Edits to an antibody Fv against a DUF4288 domain-containing protein

Target, a DUF4288 domain-containing protein from Kangiellaceae: MKVFVIETHLLGGEQDHGVFECQENAQKYIEQNDSLHGSPEVLQLTVIGHIEQIGVVYAASSYDAEQDLLFFESVYGNRDDAQQAAGANGLVLRRKIIKKSDF

Starting Fv, numbered sequentially along each chain: VH: QVQLQESGPGLVKPSETLSLTCTVSGYSISGRYIWGWIRQPPGKGLEWIGSIDHSGKTYYNPSLKTRVTISVDTSKNQFSLKLSSVTAADTAVYYCARGLLINLDPFTPKHPLFYIWGQGTMVTVSS VL: QSALTQPPSASGSPGQSVTISCTGTSSNIGRYDFVSWYQQHPGKAPKLMIYEVDSRMSGVPDRFSGSKSGNTASLTVSGLQAEDEADYYCSSGAGGSTLVFGGGTKLTVL

Folding the sequences together gives this model.
């Protein structure tokens, strides 16, 4: 399953800025949201692993202790795969996929 | 790892201003983190006081907002709490914390998730 | 001040399950999927255990689980162990990037 994620390429504490079913709505969100900083970009990602709940993905970020930064890794279909990617000091956030009809 | 340490006077007189500082060590105050103050009266529950985000925007508990100021000093790697006009009801352990503003999707409000806490400092308000 | 209502105490024997409730309103728990649970041992800072209703922090055993229905959130501790004896606090988002907390529940392991 493919989803579209907005990434701003900012350092420190940055997370994904939403998970979208279609590229057009992700791009419209960038255009409509002036509060996005950096260089916002729509990434097409394949959801990794088995899907635990339809319409939900898990965004994993790993922690780099030397920089004190979270780095977005990818989106996963289940919590266990996301937690493995995030590691012991990373962060896993549950994300609702923004459907085409929801925009 | 990032460590947070509260400091300030342990005793404050009624009607005066309680002033606390949270020193962040290990890494600089930077990035998209949110910084908060939470207090706990002796033998009672937790109360969120307020937060400050990376852009300098403050968010205050409505019950305290007229008396609270939270600020950041990046050059000292510190953030601070001032609570004016204190009474005995303000006697508590005060915690500073670091977190992230998160939401489930871009159309829902963000809320602070505090997952790194200081050890707490006791402040007594007494004559 | 405490916008969320918790029972003041709960207890169970080792190996049993205990559920701690946290009741709010349609302006906090009922509106936002932003419920957190904190564990606090005496003299220590609170430790975040559960966030986003049912997500466990890294290193938290899977015998800790969260849920919500309507305006009420629940923390269930199964396979109760002596180290689970602590105070437990819920919190919820309340809009405008604000938080509210519960009054706390003292969990005793018999």
């Amino acid at each position: 399953m493919k989803v579209f994620v907005i990434e701003t390429h900012l350092l420190g504490g940055e997370q994904d800025h939403g998970v979208f079913e279609c590229q057009e709505n992700a791009q419209k969100y960038i255009e409509q949201n002036d509060s996005l900083h950096g260089s916002p970009e729509v990434l097409q990602l394949t959801v990794i692993g088995h899907i635990e709940q339809i319409g939900v993905v898990y965004a994993a970020s790993s922690y780099d202790a030397e920089q004190d930064l979270l780095f977005f890794e990818s989106v996963y279909g289940n919590r266990d795969d996301a937690q493995q990617a995030a590691g012991a000091n990373g962060l896993v956030l549950r994300r609702k996929i923004i459907k085409k009809s929801d925009f | 790892q990032v460590q947070l340490q509260e400091s300030g006077p342990g005793l404050v007189k009624p009607s005066e201003t309680l002033s606390l500082t949270c020193t962040v060590s290990g890494y600089s105050i930077s990035g998209r983190y949110i910084w908060g103050w939470i207090r706990q009266p002796p033998g009672k529950g937790l109360e969120w006081i307020g937060s400050i985000d990376h852009s300098g925007k403050t968010y205050y508990n409505p019950s305290l907002k007229t008396r609270v100021t939270i600020s950041v000093d990046t050059s000292k790697n510190q953030f601070s709490l001032k609570l004016s006009s204190v009474t005995a009801a303000d006697t508590a352990v005060y915690y500073c914390a670091r977190g992230l503003l998160i939401n489930l999707d871009p159309f829902t409000p963000k809320h602070p998730l505090f997952y790194i806490w200081g050890q707490g400092t006791m402040v007594t308000v007494s004559s | 001040q405490s916008a969320l209502t918790q029972p003041p105490s709960a207890s169970g024997s080792p190996g049993q399950s205990v559920t701690i409730s946290c009741t709010g309103t349609s302006s906090n728990i009922g509106r936002y999927d932003f419920v957190s649970w904190y564990q606090q041992h005496p003299g220590k800072a609170p430790k975040l255990m559960i966030y986003e209703v049912d997500s466990r922090m890294s290193g938290v055993p899977d015998r800790f689980s969260g849920s919500k229905s309507g305006n009420t959130a629940s923390l269930t501790v199964s396979g109760l162990q002596a180290e689970d004896e602590a105070d437990y606090y819920c919190s919820s988002g309340a809009g405008g990037s604000t938080l509210v907390f519960g009054g706390g529940t003292k969990l005793t392991v018999l």

All structures and binding outcomes here were computed rather than measured.

(1) VH Y33D replaced a CDR-H1 tyrosine that lay against target G13 and hydrogen-bonded to the backbone of target D68. The binder bearing it was predicted to engage the target far less tightly than the running best, then the starting design. No reliable binding geometry emerged. Aspartate probably lacked the ring's reach and brought unwelcome negative charge near target D68.

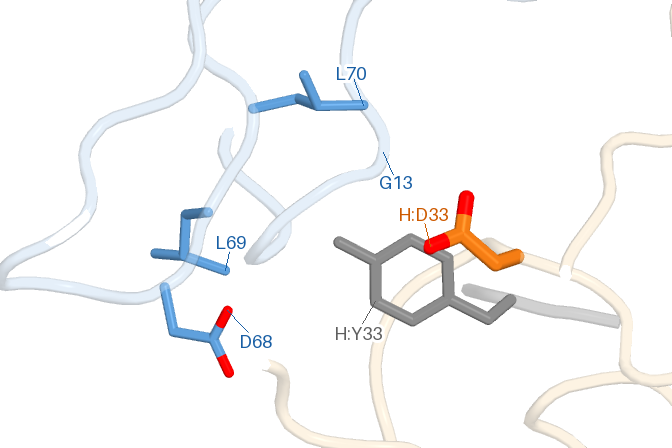
VH Y33D near target G13, D68, L69 and L70, with the old side chain gray, the new one orange and target residues blue. Here and below, any dashes link polar atoms that lie close in one sampled model; the description keeps to bonds found in a majority of the models.

(2) VH L104E changed a CDR-H3 leucine that rested on target R94, R95 and K96 and shared a backbone hydrogen bond with K96. Predicted binding strength was far higher than for the running best, and the edit was kept. The backbone bond persisted while the packing disappeared. No salt bridge appeared at this stage, but glutamate plausibly complemented this positively charged strand better than leucine.

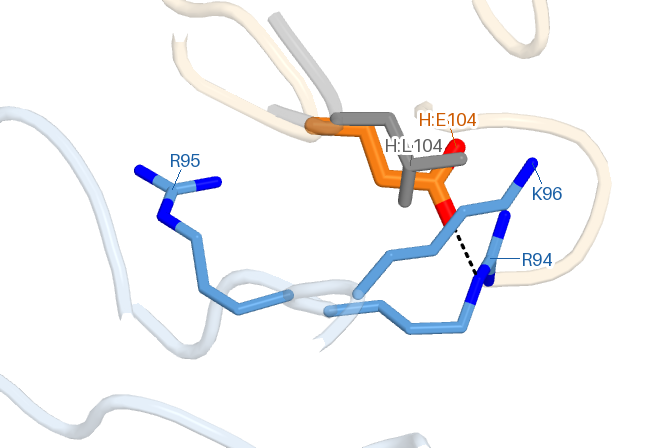
VH L104E beside target R94, R95 and K96.

(3) VL S55D altered a CDR-L2 serine that hydrogen-bonded to target R79. The model flagged it as probably far looser than the running best and could not place the binder with confidence. Despite the nearby arginine, another carboxylate may have been hard to accommodate beside VL E52 and D54.

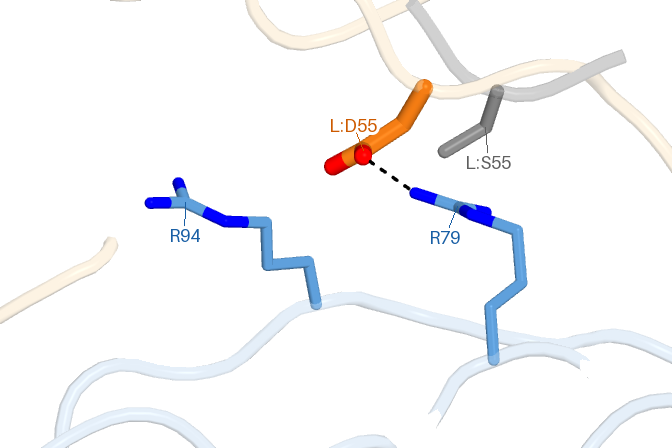
VL S55D with target R79 and R94.

(4) VH L100A shortened a CDR-H3 leucine that contacted target G13, L70 and L91. In simulations of the complex, the variant was predicted to bind far less favorably than the running best. Its position on the target was uncertain. A methyl group was presumably too small to cover this hydrophobic patch.

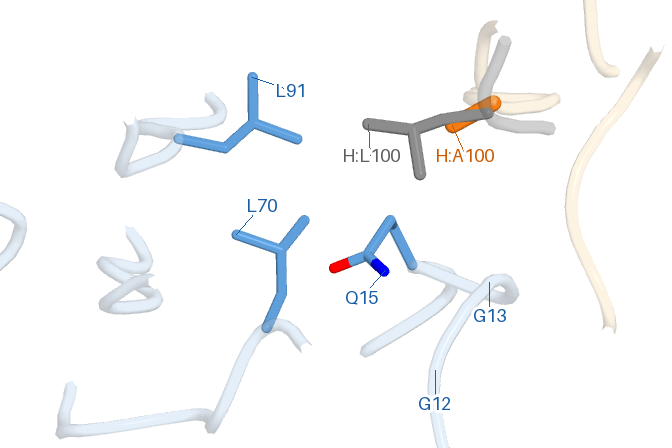
VH L100A among target G12, G13, Q15, L70 and L91.

(5) VH L100I exchanged the same leucine for its isomer. This binder was predicted to engage the target about as tightly as the running best, and leucine stayed. Isoleucine touched only target L91. Together with the alanine result, this suggested that hydrophobic bulk mattered more than the exact contacts.

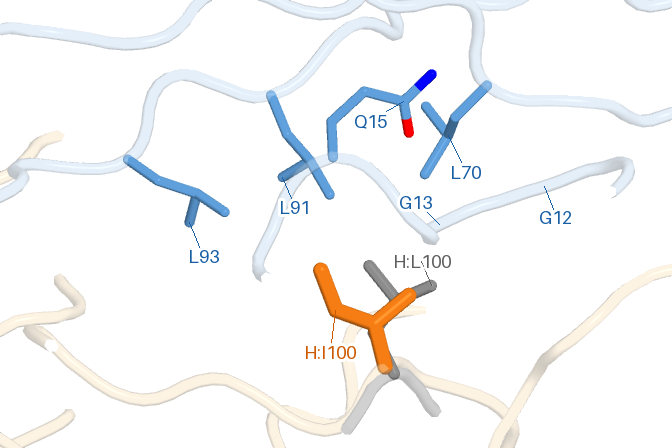
VH L100I among target G12, G13, Q15, L70, L91 and L93.

(6) VL Y51H/D54E combined two edits. The framework tyrosine had packed against target L91 and hydrogen-bonded to the backbone of target V92, while the CDR-L2 aspartate had formed a salt bridge with target R94. Computed binding strength was far lower than for the running best. Both polar interactions survived, but the packing on L91 vanished, and VL E52 lost its packing on target L93 and a hydrogen bond to R94. VH V2 and VL S58 gained contacts with target D68 and A88, respectively. The fit along the target strand may have loosened, though neither edit could be blamed individually.

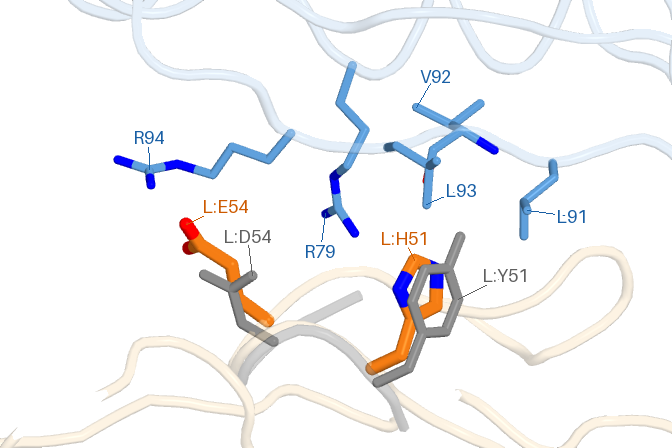
VL Y51H/D54E with target R79, L91, V92, L93 and R94.

(7) VL R56W replaced a CDR-L2 arginine that had no persistent target contact. The prediction marked it as probably looser than the running best. Tryptophan leaned on target R79, and VH V2 and VL S58 again picked up target D68 and A88. These added contacts did not explain the decline.

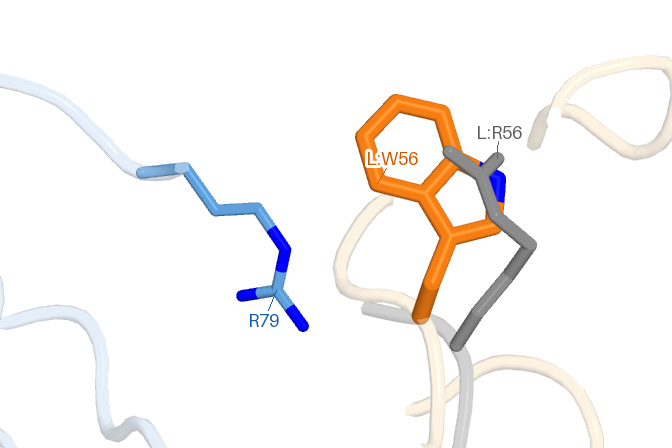
VL R56W next to target R79.

(8) VH D105N/VL S55G changed a CDR-H3 aspartate that lay against target I98 and the serine that hydrogen-bonded to target R79. In simulations, the variant was predicted to bind more favorably than the running best, and both edits were carried forward. Asparagine retained I98 and added a hydrogen bond to the backbone of target K96. Glycine only grazed R79, but VL E52 now formed a salt bridge with it and packed against target R94. VH P106 traded target F20 for H17. The amide's ability to donate a hydrogen bond, or the room left by glycine, could have helped; neither edit was tested alone.

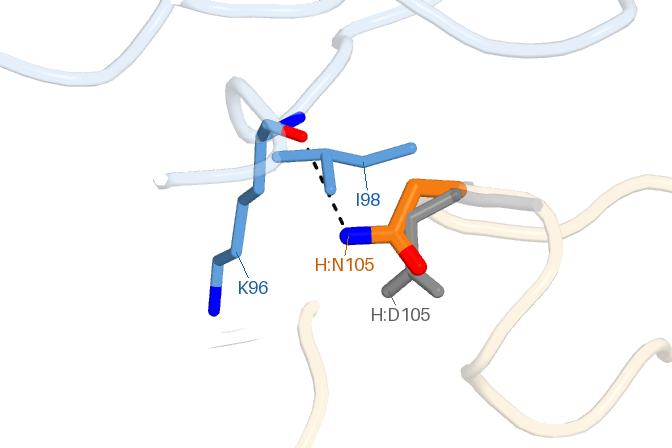
VH D105N beside target K96 and I98.

(9) VL Y51W enlarged the framework tyrosine, which now hydrogen-bonded to target R79 and the backbone of target V92, and also packed against V92. The binder bearing it was expected to engage the target far less tightly than the running best. No dependable arrangement of the complex was found. The indole lacked tyrosine's hydroxyl and may have been too bulky for the site.

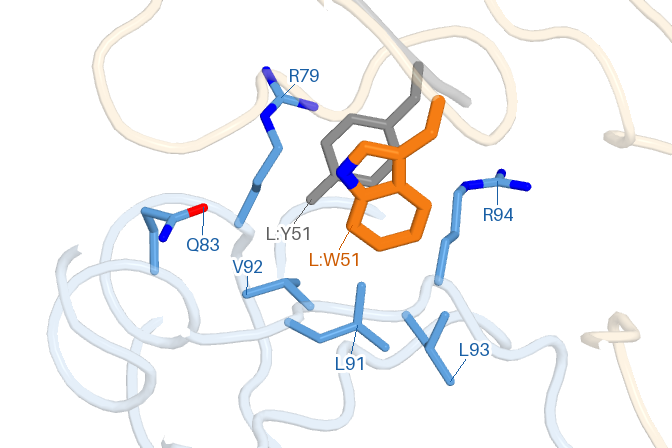
VL Y51W with target R79, Q83, L91, V92, L93 and R94.

(10) VH N103D added charge at a CDR-H3 position whose backbone hydrogen-bonded to target R95. Predicted binding strength was higher than for the running best, and the edit was adopted. Aspartate preserved that bond and formed a salt bridge with R95. VL D33 also paired with target K96, although VH N105 lost its bond to that residue's backbone. Better charge matching with the basic strand was the likely reason.

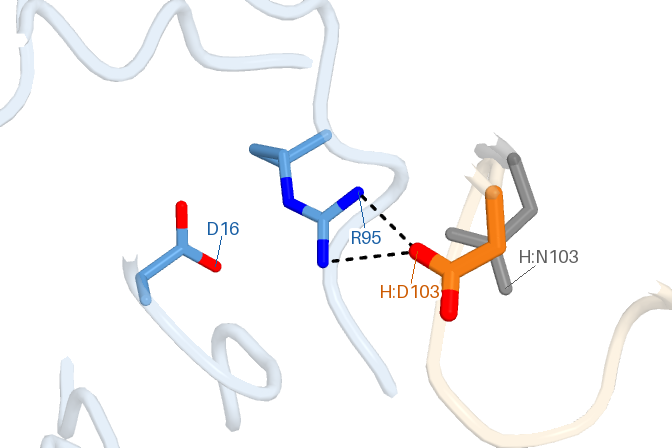
VH N103D near target D16 and R95.

(11) VH W35R replaced a CDR-H1 tryptophan that made no lasting contact with the target. The model flagged it as probably tighter than the running best, and it was retained. Arginine made no lasting contact either, but the VH E104 backbone gained a hydrogen bond to target R95, and VL S58 settled against target A88. Any benefit was presumably indirect, perhaps through loop positioning.

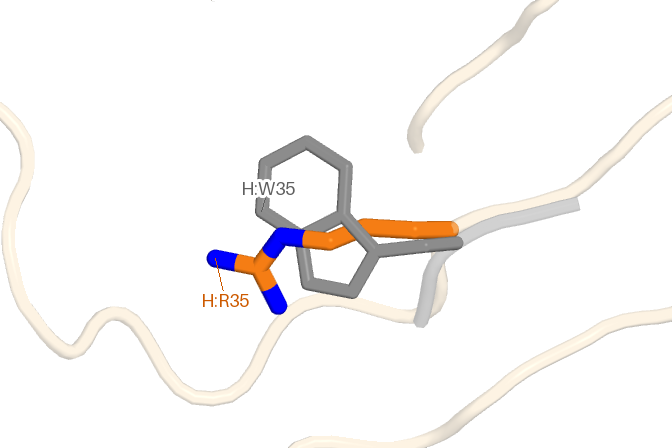
VH W35R, with no target residue close enough to be drawn.

(12) VL S58E changed a CDR-L2 serine that touched target A88 and hydrogen-bonded to its backbone. In simulations, the variant was predicted to bind about as favorably as the running best, and it was not kept. Glutamate still touched A88 but bonded to the backbone of target N89 instead, while VH E104 lost its bond to target R95. This site apparently accepted either polar side chain.

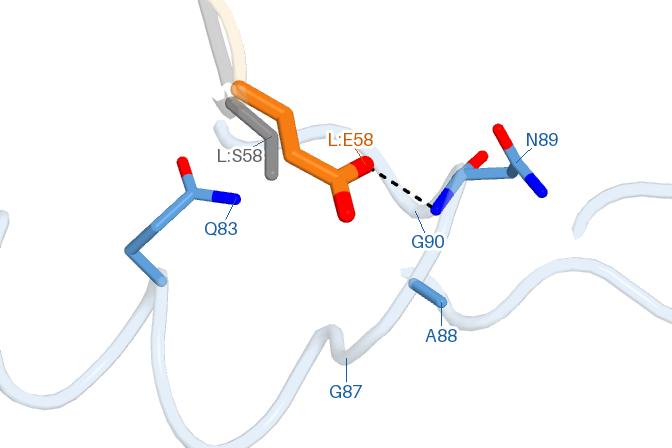
VL S58E with target Q83, G87, A88, N89 and G90.

(13) VH I102V trimmed a CDR-H3 isoleucine that packed against target L93. This binder was predicted to engage the target about as tightly as the running best, which remained unchanged. Valine kept L93 and also touched target Q15, suggesting that the smaller branched side chain sufficed.

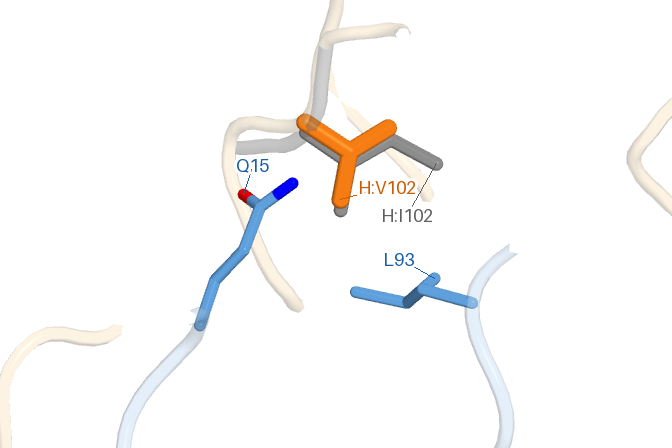
VH I102V beside target Q15 and L93.

(14) VH R32G/P106V altered two loops. The CDR-H1 arginine had contacted target L10 and G13, shared a backbone hydrogen bond with target G12 and formed a salt bridge with target E14. The CDR-H3 proline had rested on target H17, G18, Y29 and I98. Computed binding strength seemed level with the running best, and neither edit was kept. Glycine merely brushed target L11, and valine retained only Y29. The VH E104 bond to target R95 and a salt bridge between VL D33 and target R94 also disappeared. The contacts did not explain why these losses were tolerated.

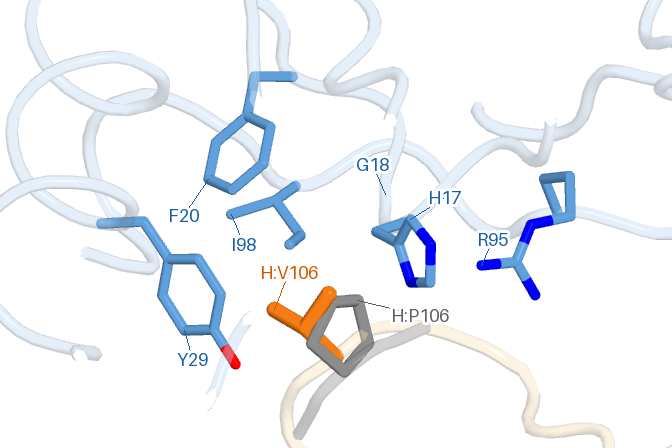
VH P106V with target H17, G18, F20, Y29, R95 and I98.

(15) VH R98T removed a CDR-H3 arginine that formed a salt bridge with target D68. The prediction marked it as probably far looser than the running best, and it was dropped. Threonine made no stable target contact. VH V2 and Y33 lost their packing and hydrogen bond, respectively, with D68, and VH L100 slipped off target L70. The salt bridge had probably anchored this whole region.

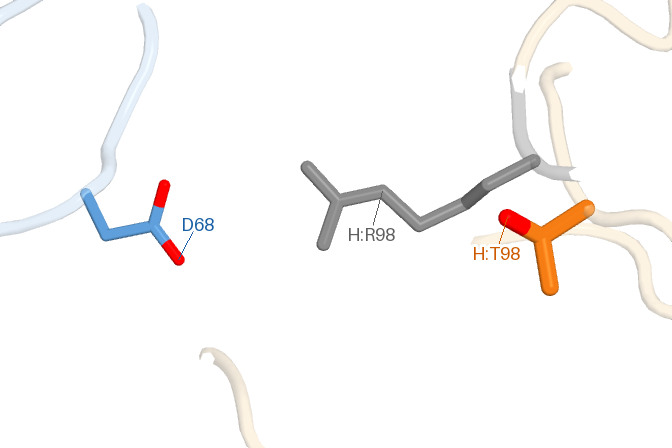
VH R98T near target D68.

The best design overall was variant 11, carrying VH W35R/N103D/L104E/D105N and VL S55G. It was predicted to bind far more tightly than the starting design, with a confidently modelled interface in which VH E104 also formed a salt bridge with target K96.

Final sequence: VH: QVQLQESGPGLVKPSETLSLTCTVSGYSISGRYIRGWIRQPPGKGLEWIGSIDHSGKTYYNPSLKTRVTISVDTSKNQFSLKLSSVTAADTAVYYCARGLLIDENPFTPKHPLFYIWGQGTMVTVSS VL: QSALTQPPSASGSPGQSVTISCTGTSSNIGRYDFVSWYQQHPGKAPKLMIYEVDGRMSGVPDRFSGSKSGNTASLTVSGLQAEDEADYYCSSGAGGSTLVFGGGTKLTVL

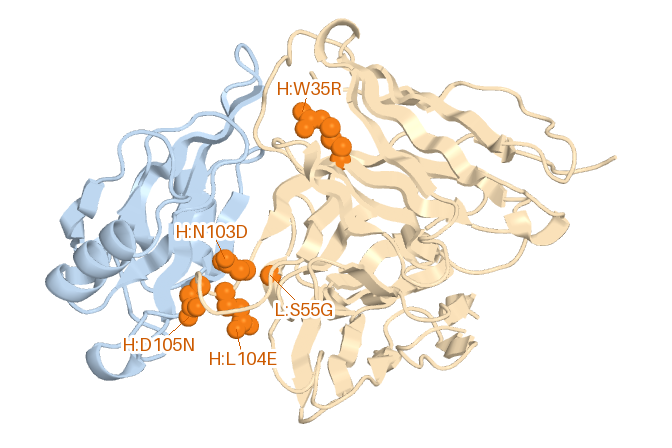
The final complex, with the target pale blue, the binder pale orange and side chains that differ from the start shown as orange spheres.

The predictions favored acidic residues at VH 103 and 104, facing target R95 and K96, with backbone hydrogen bonds along that strand. Around target D68 they favored arginine at VH 98 and tyrosine at VH 33. They preferred a bulky aliphatic residue at VH 100 against target L91, and accepted isoleucine or valine at VH 102 against target L93. Tyrosine remained the best-supported choice at VL 51, beside VL E52 and D54, which paired with target R79 and R94. Arginine at VH 35 was favored without steady target contact, and VH N105 and VL G55 were favored as a pair. The predictions argued against aspartate at VH 33 or VL 55, short side chains at VH 98 or 100, tryptophan at VL 51 or 56, and the VL Y51H/D54E combination.